An exposed strand edge poses a chemical problem: its backbone amides and carbonyls trade water for a binding partner only if the geometry is close to exact, and the side chains around them must fit as well. The target here, the small subunit of an assimilatory nitrite reductase [NAD(P)H] from Planctomycetota, offered such an edge to a nanobody. Every structure was computed, and each gain or loss in binding is a prediction, not a measurement.

Target sequence: MSDSQANTNEPPETPANADEGDWLLAARITDDRPASDGKVKTISRQQIDAGEDFAIEVLLADRVIAVFRHAGSWYAIDGMCSHQGGPLADGVVRDGCVTCPWHGWQYDLATGIQLINRQPLQESFLIRQLADRIEIRLT

Starting nanobody: QVQLQESGGGLVQPGGSLRLSCAASGTIPKNGEMGWYRQAPGKERELVASIGNPNSLIYAESVEGRFTISRDNVKNTLYLQMNSLKPEDTAMYYCRDGGSGSWGQGTQVTVSS

Co-folded model of the target and the binder:
């Protein structure tokens, strides 16, 4: 819970999302040439700096997560389409929404809400960019 | 047309803490990017931290682990909690709304022993 009544030196309530214990490494950010040790996905810093849209699929704590860079923002959602398990990271992204490549179900990237039935069918997760990596908080 | 007002700056000793606030007037889209930037004398303004859609955070390397950005959508206020302050954190700190491109007037943070 944020607390906006603090004085100049009074910190807010410690937000749980700032705690390093809950964040998982999703991908490393590398300069100009992707380097991979085979276990961790890599993202080019040049792609980020150029403002490119892209997606990757990562496995975190036995969960398939689709990570998107879209219009200058990051998104992380459950990567298995709720319809029949299609890989959302392979979907088409347009206007903040992803279309599953199998049967065309569409989800809001920020919320995971299915566009037609308006149900929150794909869980969404906190994601942060640090100097050399992307981290996701599953809880 | 968003107006931004920063507060919370001041003089603090190394190792101390400050909490910056940025009150926004007007409508800010719920997925709109907001951020804190800083500018030391003679240097370019640099990003410190930003928060985009509710789930997307970015931090500069120089503040990683020490600063925390957060937003209270009910109060329409952006925060920057700054811990373990160092003399090199001395700068004018600015709040920015990425959607409108608006900047606040800034609040001075001075870390001096």
């Amino acid at each position: 819970m944020s607390d906006s009544q603090a004085n100049t030196n009074e910190p807010p309530e410690t937000p749980a999302n700032a705690d390093e214990g809950d964040w998982l490494l999703a991908a490393r950010i590398t300069d100009d040439r992707p380097a991979s040790d085979g276990k961790v996905k890599t993202i080019s810093r040049q792609q980020i700096d150029a403002g490119e849209d892209f997606a990757i699929e990562v496995l975190l704590a036995d969960r398939v997560i689709a990570v998107f860079r879209h219009a200058g923002s990051w998104y992380a959602i459950d990567g298995m389409c709720s319809h029949q398990g299609g890989p959302l990271a392979d979907g088409v992204v347009r206007d903040g929404c992803v279309t599953c490549p199998w049967h065309g179900w569409q989800y809001d990237l920020a919320t995971g809400i299915q566009l037609i039935n308006r149900q929150p069918l794909q869980e969404s997760f906190l994601i942060r960019q640090l100097a050399d990596r992307i981290e996701i908080r599953l809880t | 047309q968003v107006q931004l007002q920063e507060s919370g700056g001041g003089l603090v000793q190394p190792g101390g803490s400050l909490r910056l606030s940025c009150a926004a007037s007007g409508t800010i889209p719920k997925n709109g990017e907001m951020g804190w930037y800083r500018q030391a004398p003679g240097k370019e303004r640099e990003l410190v931290a930003s928060i985009g859609n509710p789930n997307s955070l970015i931090y500069a390397e120089s503040v990683e682990g020490r600063f925390t950005i957060s937003r209270d959508n009910v109060k329409n206020t952006l925060y920057l909690q700054m811990n373990s302050l160092k003399p090199e954190d001395t700068a004018m700190y600015y709040c920015r709304d990425g959607g409108s491109g608006s900047w606040g007037q800034g609040t001075q943070v001075t870390v001096s022993s």

Numbering runs sequentially along each chain, without an antibody scheme. The nanobody's CDR2 paired backbone to backbone with target Ile127 and Gln129, while its framework Glu64 formed a salt bridge with target Arg133. Each mutant was built from and compared with the reference, the best design so far.

## Mutant 1

N55W and S56F replaced two small polar residues. Binder Asn55 had rested on target Phe125 and Leu126 and paired with the Ile127 backbone; Ser56 had hydrogen-bonded to the target's Trp74 backbone. Together, the changes sharply decreased predicted affinity. No reliable complex emerged, perhaps because two rings crowded the strand pairing.

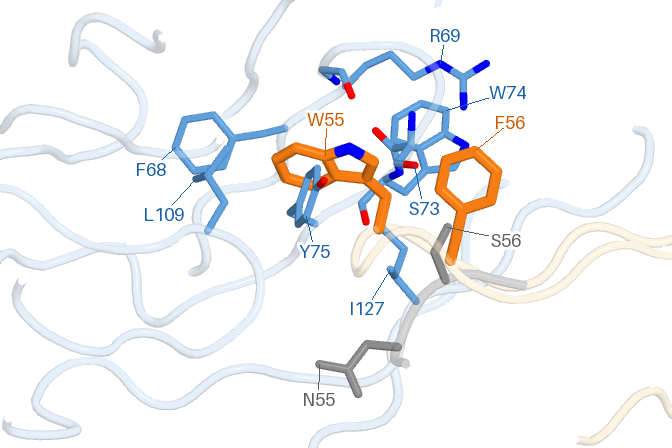
N55W and S56F overlaid on the reference pose near target Trp74 and Ile127, with old side chains gray, new ones orange and target residues blue. Dashes in these pictures mark polar contacts in a single prediction; the text goes by what most predictions agree on, which may be fewer bonds.

## Mutant 2

N53L altered binder Asn53, which lay against target Tyr75 and Ala110. L57H altered Leu57, which touched target Trp23 and Arg128 and paired with Ile127 and Gln129. The computed verdict was severe impairment. The binding position became uncertain, leaving neither change individually to blame.

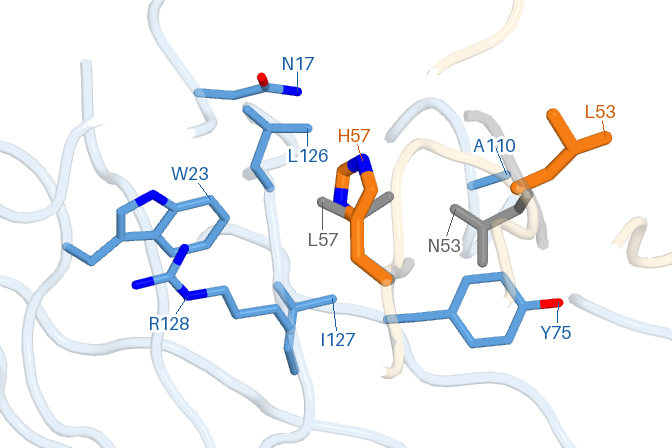
N53L and L57H overlaid on the reference pose near target Trp23, Tyr75 and Arg128.

## Mutant 3

S56R put a long cation at the contact with target Trp74, and L57A trimmed the leucine touching target Trp23 and Arg128. Relative to the reference, this mutant was predicted to bind worse. It found no dependable pose; arginine may have fitted serine's niche poorly.

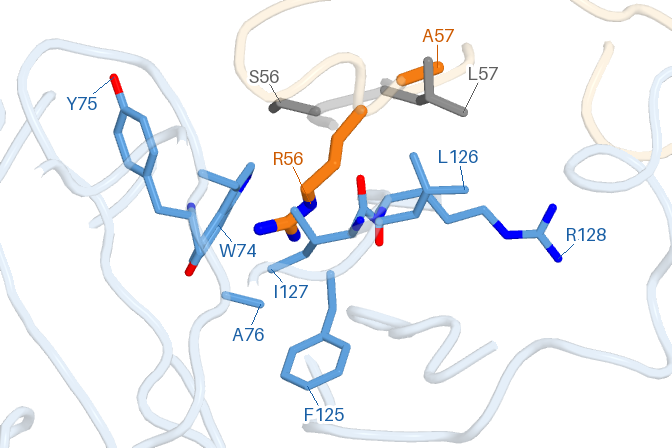
S56R and L57A overlaid on the reference pose near target Trp74 and Arg128.

## Mutant 4

N55W came with I58Y, enlarging the residues beside target Leu126 and Gln129, respectively. Modelled binding was greatly diminished. The complex was again poorly defined, and the tryptophan shared with mutant 1 was a plausible but unproven cause.

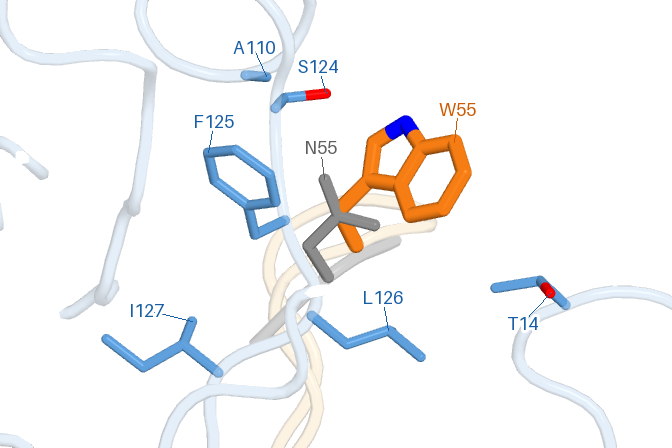
N55W near target Phe125, Leu126 and Ile127.

## Mutant 5

N55V introduced branching beside target Phe125 and Leu126, while S56W replaced the serine bonded to target Trp74. With the reference as baseline, the pair lowered expected affinity steeply. No convincing pose remained, suggesting that hydrophobic bulk was a poor substitute for these polar groups.

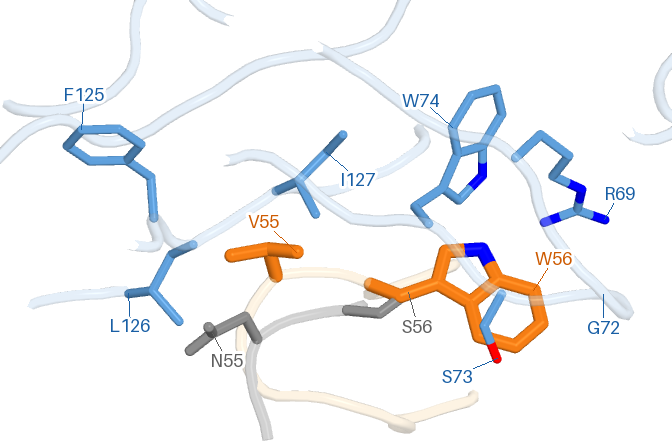
N55V and S56W overlaid on the reference pose near target Trp74 and Leu126.

## Mutant 6

L57A shortened the side chain against target Trp23 and Arg128, this time with G99K in CDR3, where glycine had no steady target contact. The variant's predicted affinity came out ahead, and it became the reference.

Binder Ala57 gave up the side-chain packing but kept both backbone pairings. The pose shifted, and binder Tyr59 gained contact with target Arg128. Trimming may have let the strands settle together, although Lys99, also without steady contact, could have helped indirectly. The result made S56R the likelier liability in mutant 3.

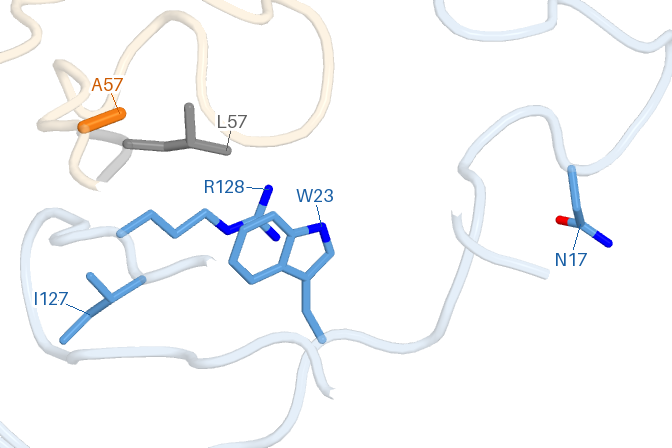
L57A near target Trp23, Ile127 and Arg128.

## Mutant 7

I51Q changed a residue with no persistent target contact. N53S shortened Asn53, which by now hydrogen-bonded to the target's Trp74 backbone besides touching Tyr75 and Ala110. The two changes increased computed affinity and were carried forward.

The pose moved, Ser53 only grazed target Tyr75 and Ala110, and Gln51 made no lasting contact. These contacts did not explain the gain.

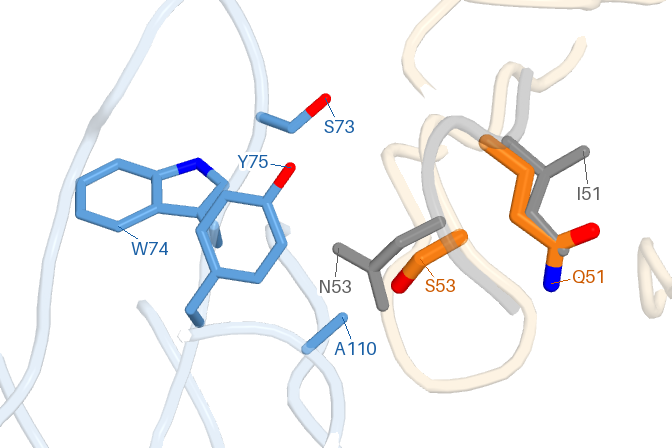
I51Q and N53S near target Trp74, Tyr75 and Ala110.

## Mutant 8

G52Q added a side chain where glycine skimmed target Ser73, and A57V branched the alanine paired with target Ile127 and Gln129. The predicted verdict was a large impairment. No trustworthy pose resulted; either addition might have obstructed the backbone's approach.

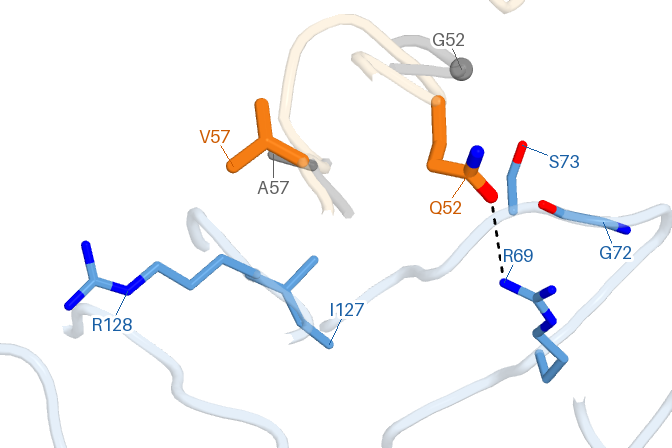
G52Q and A57V near target Ser73, Ile127 and Arg128.

## Mutant 9

S53Q lengthened the serine that grazed target Tyr75 and Ala110, while A57G removed the methyl from the residue paired with target Ile127 and Gln129. This mutant was expected to bind far better than the reference, and replaced it.

In a shifted pose, binder Gln53 packed against target Tyr75 and Ala110 and hydrogen-bonded to the Trp74 backbone, while binder Ser56 lost its own bond there. Gly57 kept both pairings. Glutamine's reach and glycine's compactness may have worked together, but their contributions were not separated.

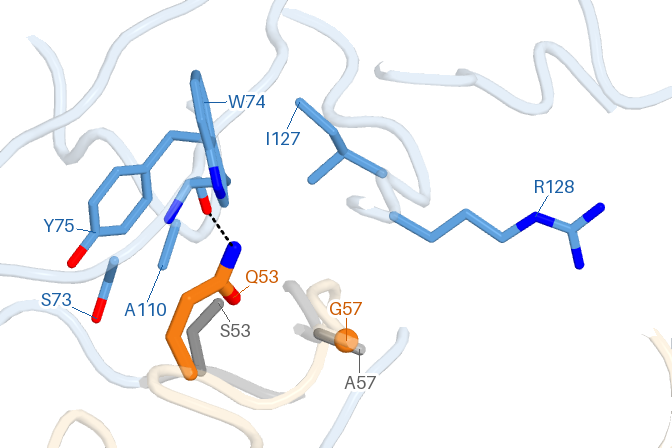
S53Q and A57G near target Trp74, Tyr75, Ala110 and Ile127.

## Mutant 10

N55M removed the amide of Asn55, which now hydrogen-bonded to target Ser124 and the Ala110 backbone. G57H put a ring on the strand-paired glycine. Predicted binding was strongly diminished.

Both residues kept their backbone pairings, but Met55, lying on target Phe125 and Leu126, lacked asparagine's two polar bonds. As the pose shifted, binder Gly52, Ile58 and Tyr59 lost contacts with target Ser73, Trp74 and Arg128, respectively. New hydrogen bonds from binder Gln53 to Ser73 and Ser56 to Trp74 apparently could not compensate.

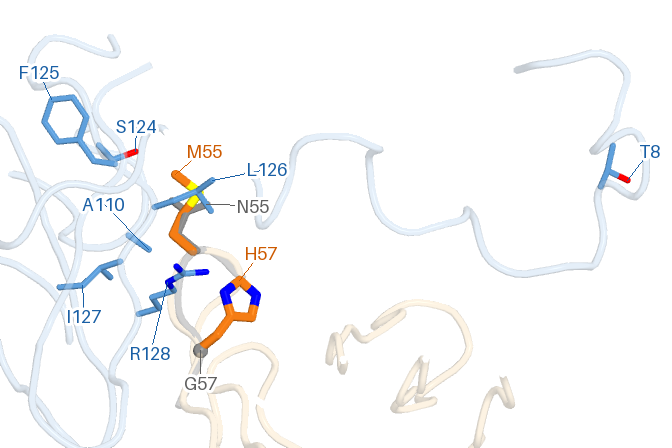
N55M and G57H near target Ala110, Ser124, Leu126 and Arg128.

## Mutant 11

I58V trimmed the isoleucine against target Trp74 and Gln129. Y59M replaced the tyrosine that lay on target Arg128 and Leu130 and paired with Gln129. Against the reference baseline, they lowered modelled affinity drastically. The pose became unreliable, possibly because too much packing surface was lost.

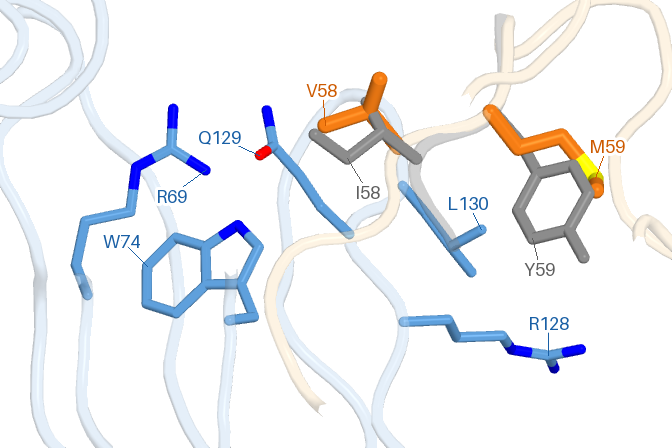
I58V and Y59M overlaid on the reference pose near target Trp74, Arg128 and Leu130.

## Mutant 12

S56I and G57F enlarged the serine touching target Trp74 and the glycine paired with target Ile127 and Gln129. The variant's computed affinity came out far behind. It had no well-defined placement, consistent with crowding between the backbones.

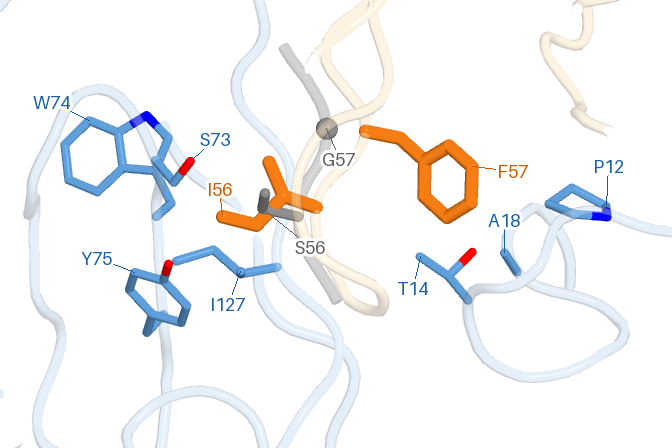
S56I and G57F near target Trp74 and Ile127.

## Mutant 13

P54N replaced a proline without steady target contact, and N55D made an acid of the amide bonded to target Ala110 and Ser124. The changes markedly decreased predicted affinity, leaving no credible pose. Aspartate's carboxylate cannot donate a hydrogen bond to a backbone carbonyl, and removing proline may have loosened the loop.

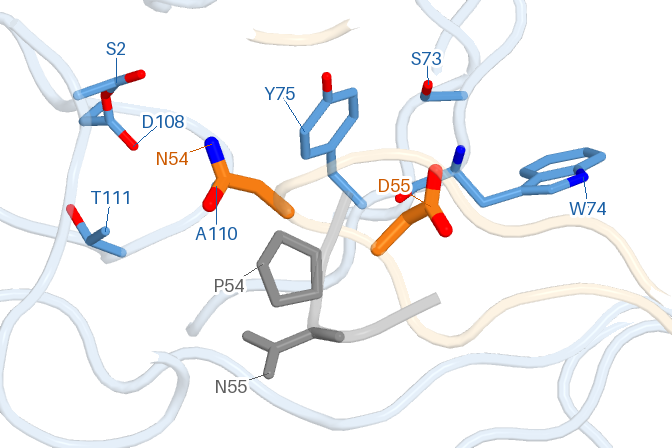
P54N and N55D overlaid on the reference pose near target Asp108 and Ala110.

## Mutant 14

S56T and G57A each added one methyl, beside target Trp74 and at the pairing with target Ile127 and Gln129. The modelled verdict was heavy impairment.

Both residues retained their contacts, but the pose shifted, costing binder Gly52 its bond to target Ser73 and Ile58 its contact with target Trp74. Alanine had served in earlier references, so the cause may have been threonine's branch or a fit that had tightened since then.

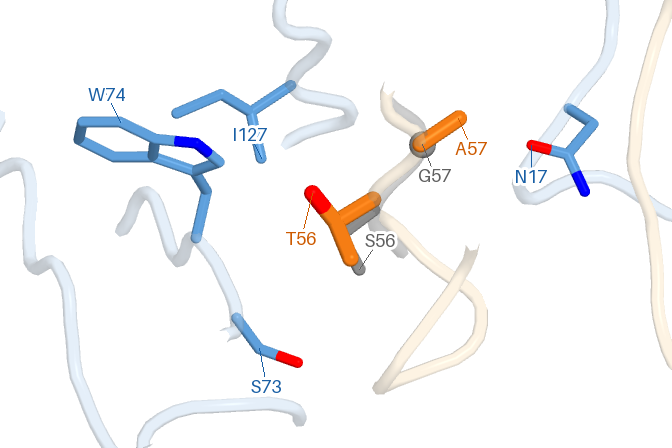
S56T and G57A near target Ser73, Trp74 and Ile127.

## Mutant 15

N31I changed a CDR1 asparagine that brushed target Ala110, and G57L restored leucine at the strand pairing. Relative to the reference, this mutant was predicted to bind far worse, with no settled pose. Leucine had been accommodated at the start, so it may have suited only the earlier arrangement, or Ile31 may have been responsible.

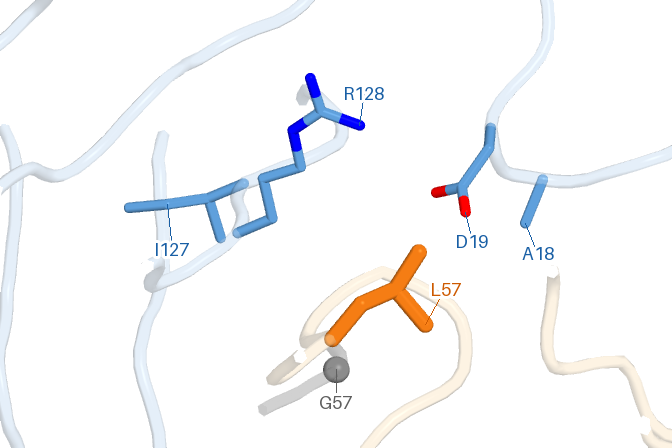
G57L near target Ile127 and Arg128.

## What the target asks of a binder

Mutant 9 was the best design overall, with a confidently modelled interface and far better predicted binding than the start. Its net changes were I51Q, N53Q, L57G and G99K.

Final nanobody: QVQLQESGGGLVQPGGSLRLSCAASGTIPKNGEMGWYRQAPGKERELVASQGQPNSGIYAESVEGRFTISRDNVKNTLYLQMNSLKPEDTAMYYCRDGKSGSWGQGTQVTVSS

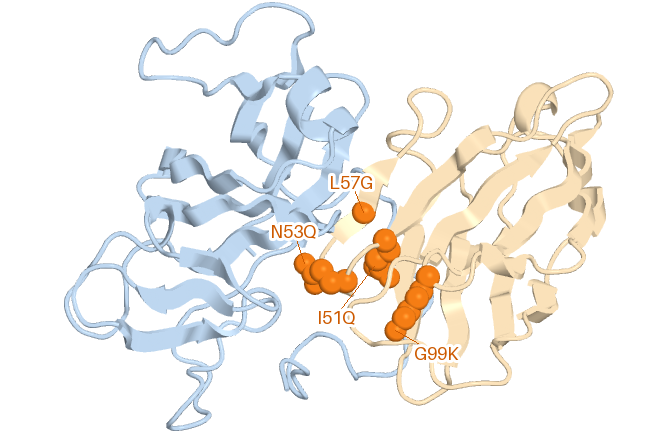
The final complex, with the target pale blue, the binder pale orange and side chains that differ from the start as orange spheres.

The predictions favored a close backbone fit, with binder positions 55, 57 and 59 paired to target Ile127 and Gln129. They favored small residues at 52, 56 and 57, with Gly52 bonded to target Ser73, and amides on either side of Pro54: Gln53 reaching the target's Trp74 backbone, and Asn55 bonding to target Ala110 and Ser124.

Larger side chains belonged further along, with Ile58 against target Trp74 and Gln129, and Tyr59 against target Arg128 and Leu130. Framework Glu61 touched target Ala131, and Glu64 countered Arg133, though neither was varied.

The predictions disfavored replacing Asn55, enlarging Ser56, restoring bulk at 57, or trimming 58 and 59 together. Because every mutant carried two changes, these preferences remained inferences about individual positions.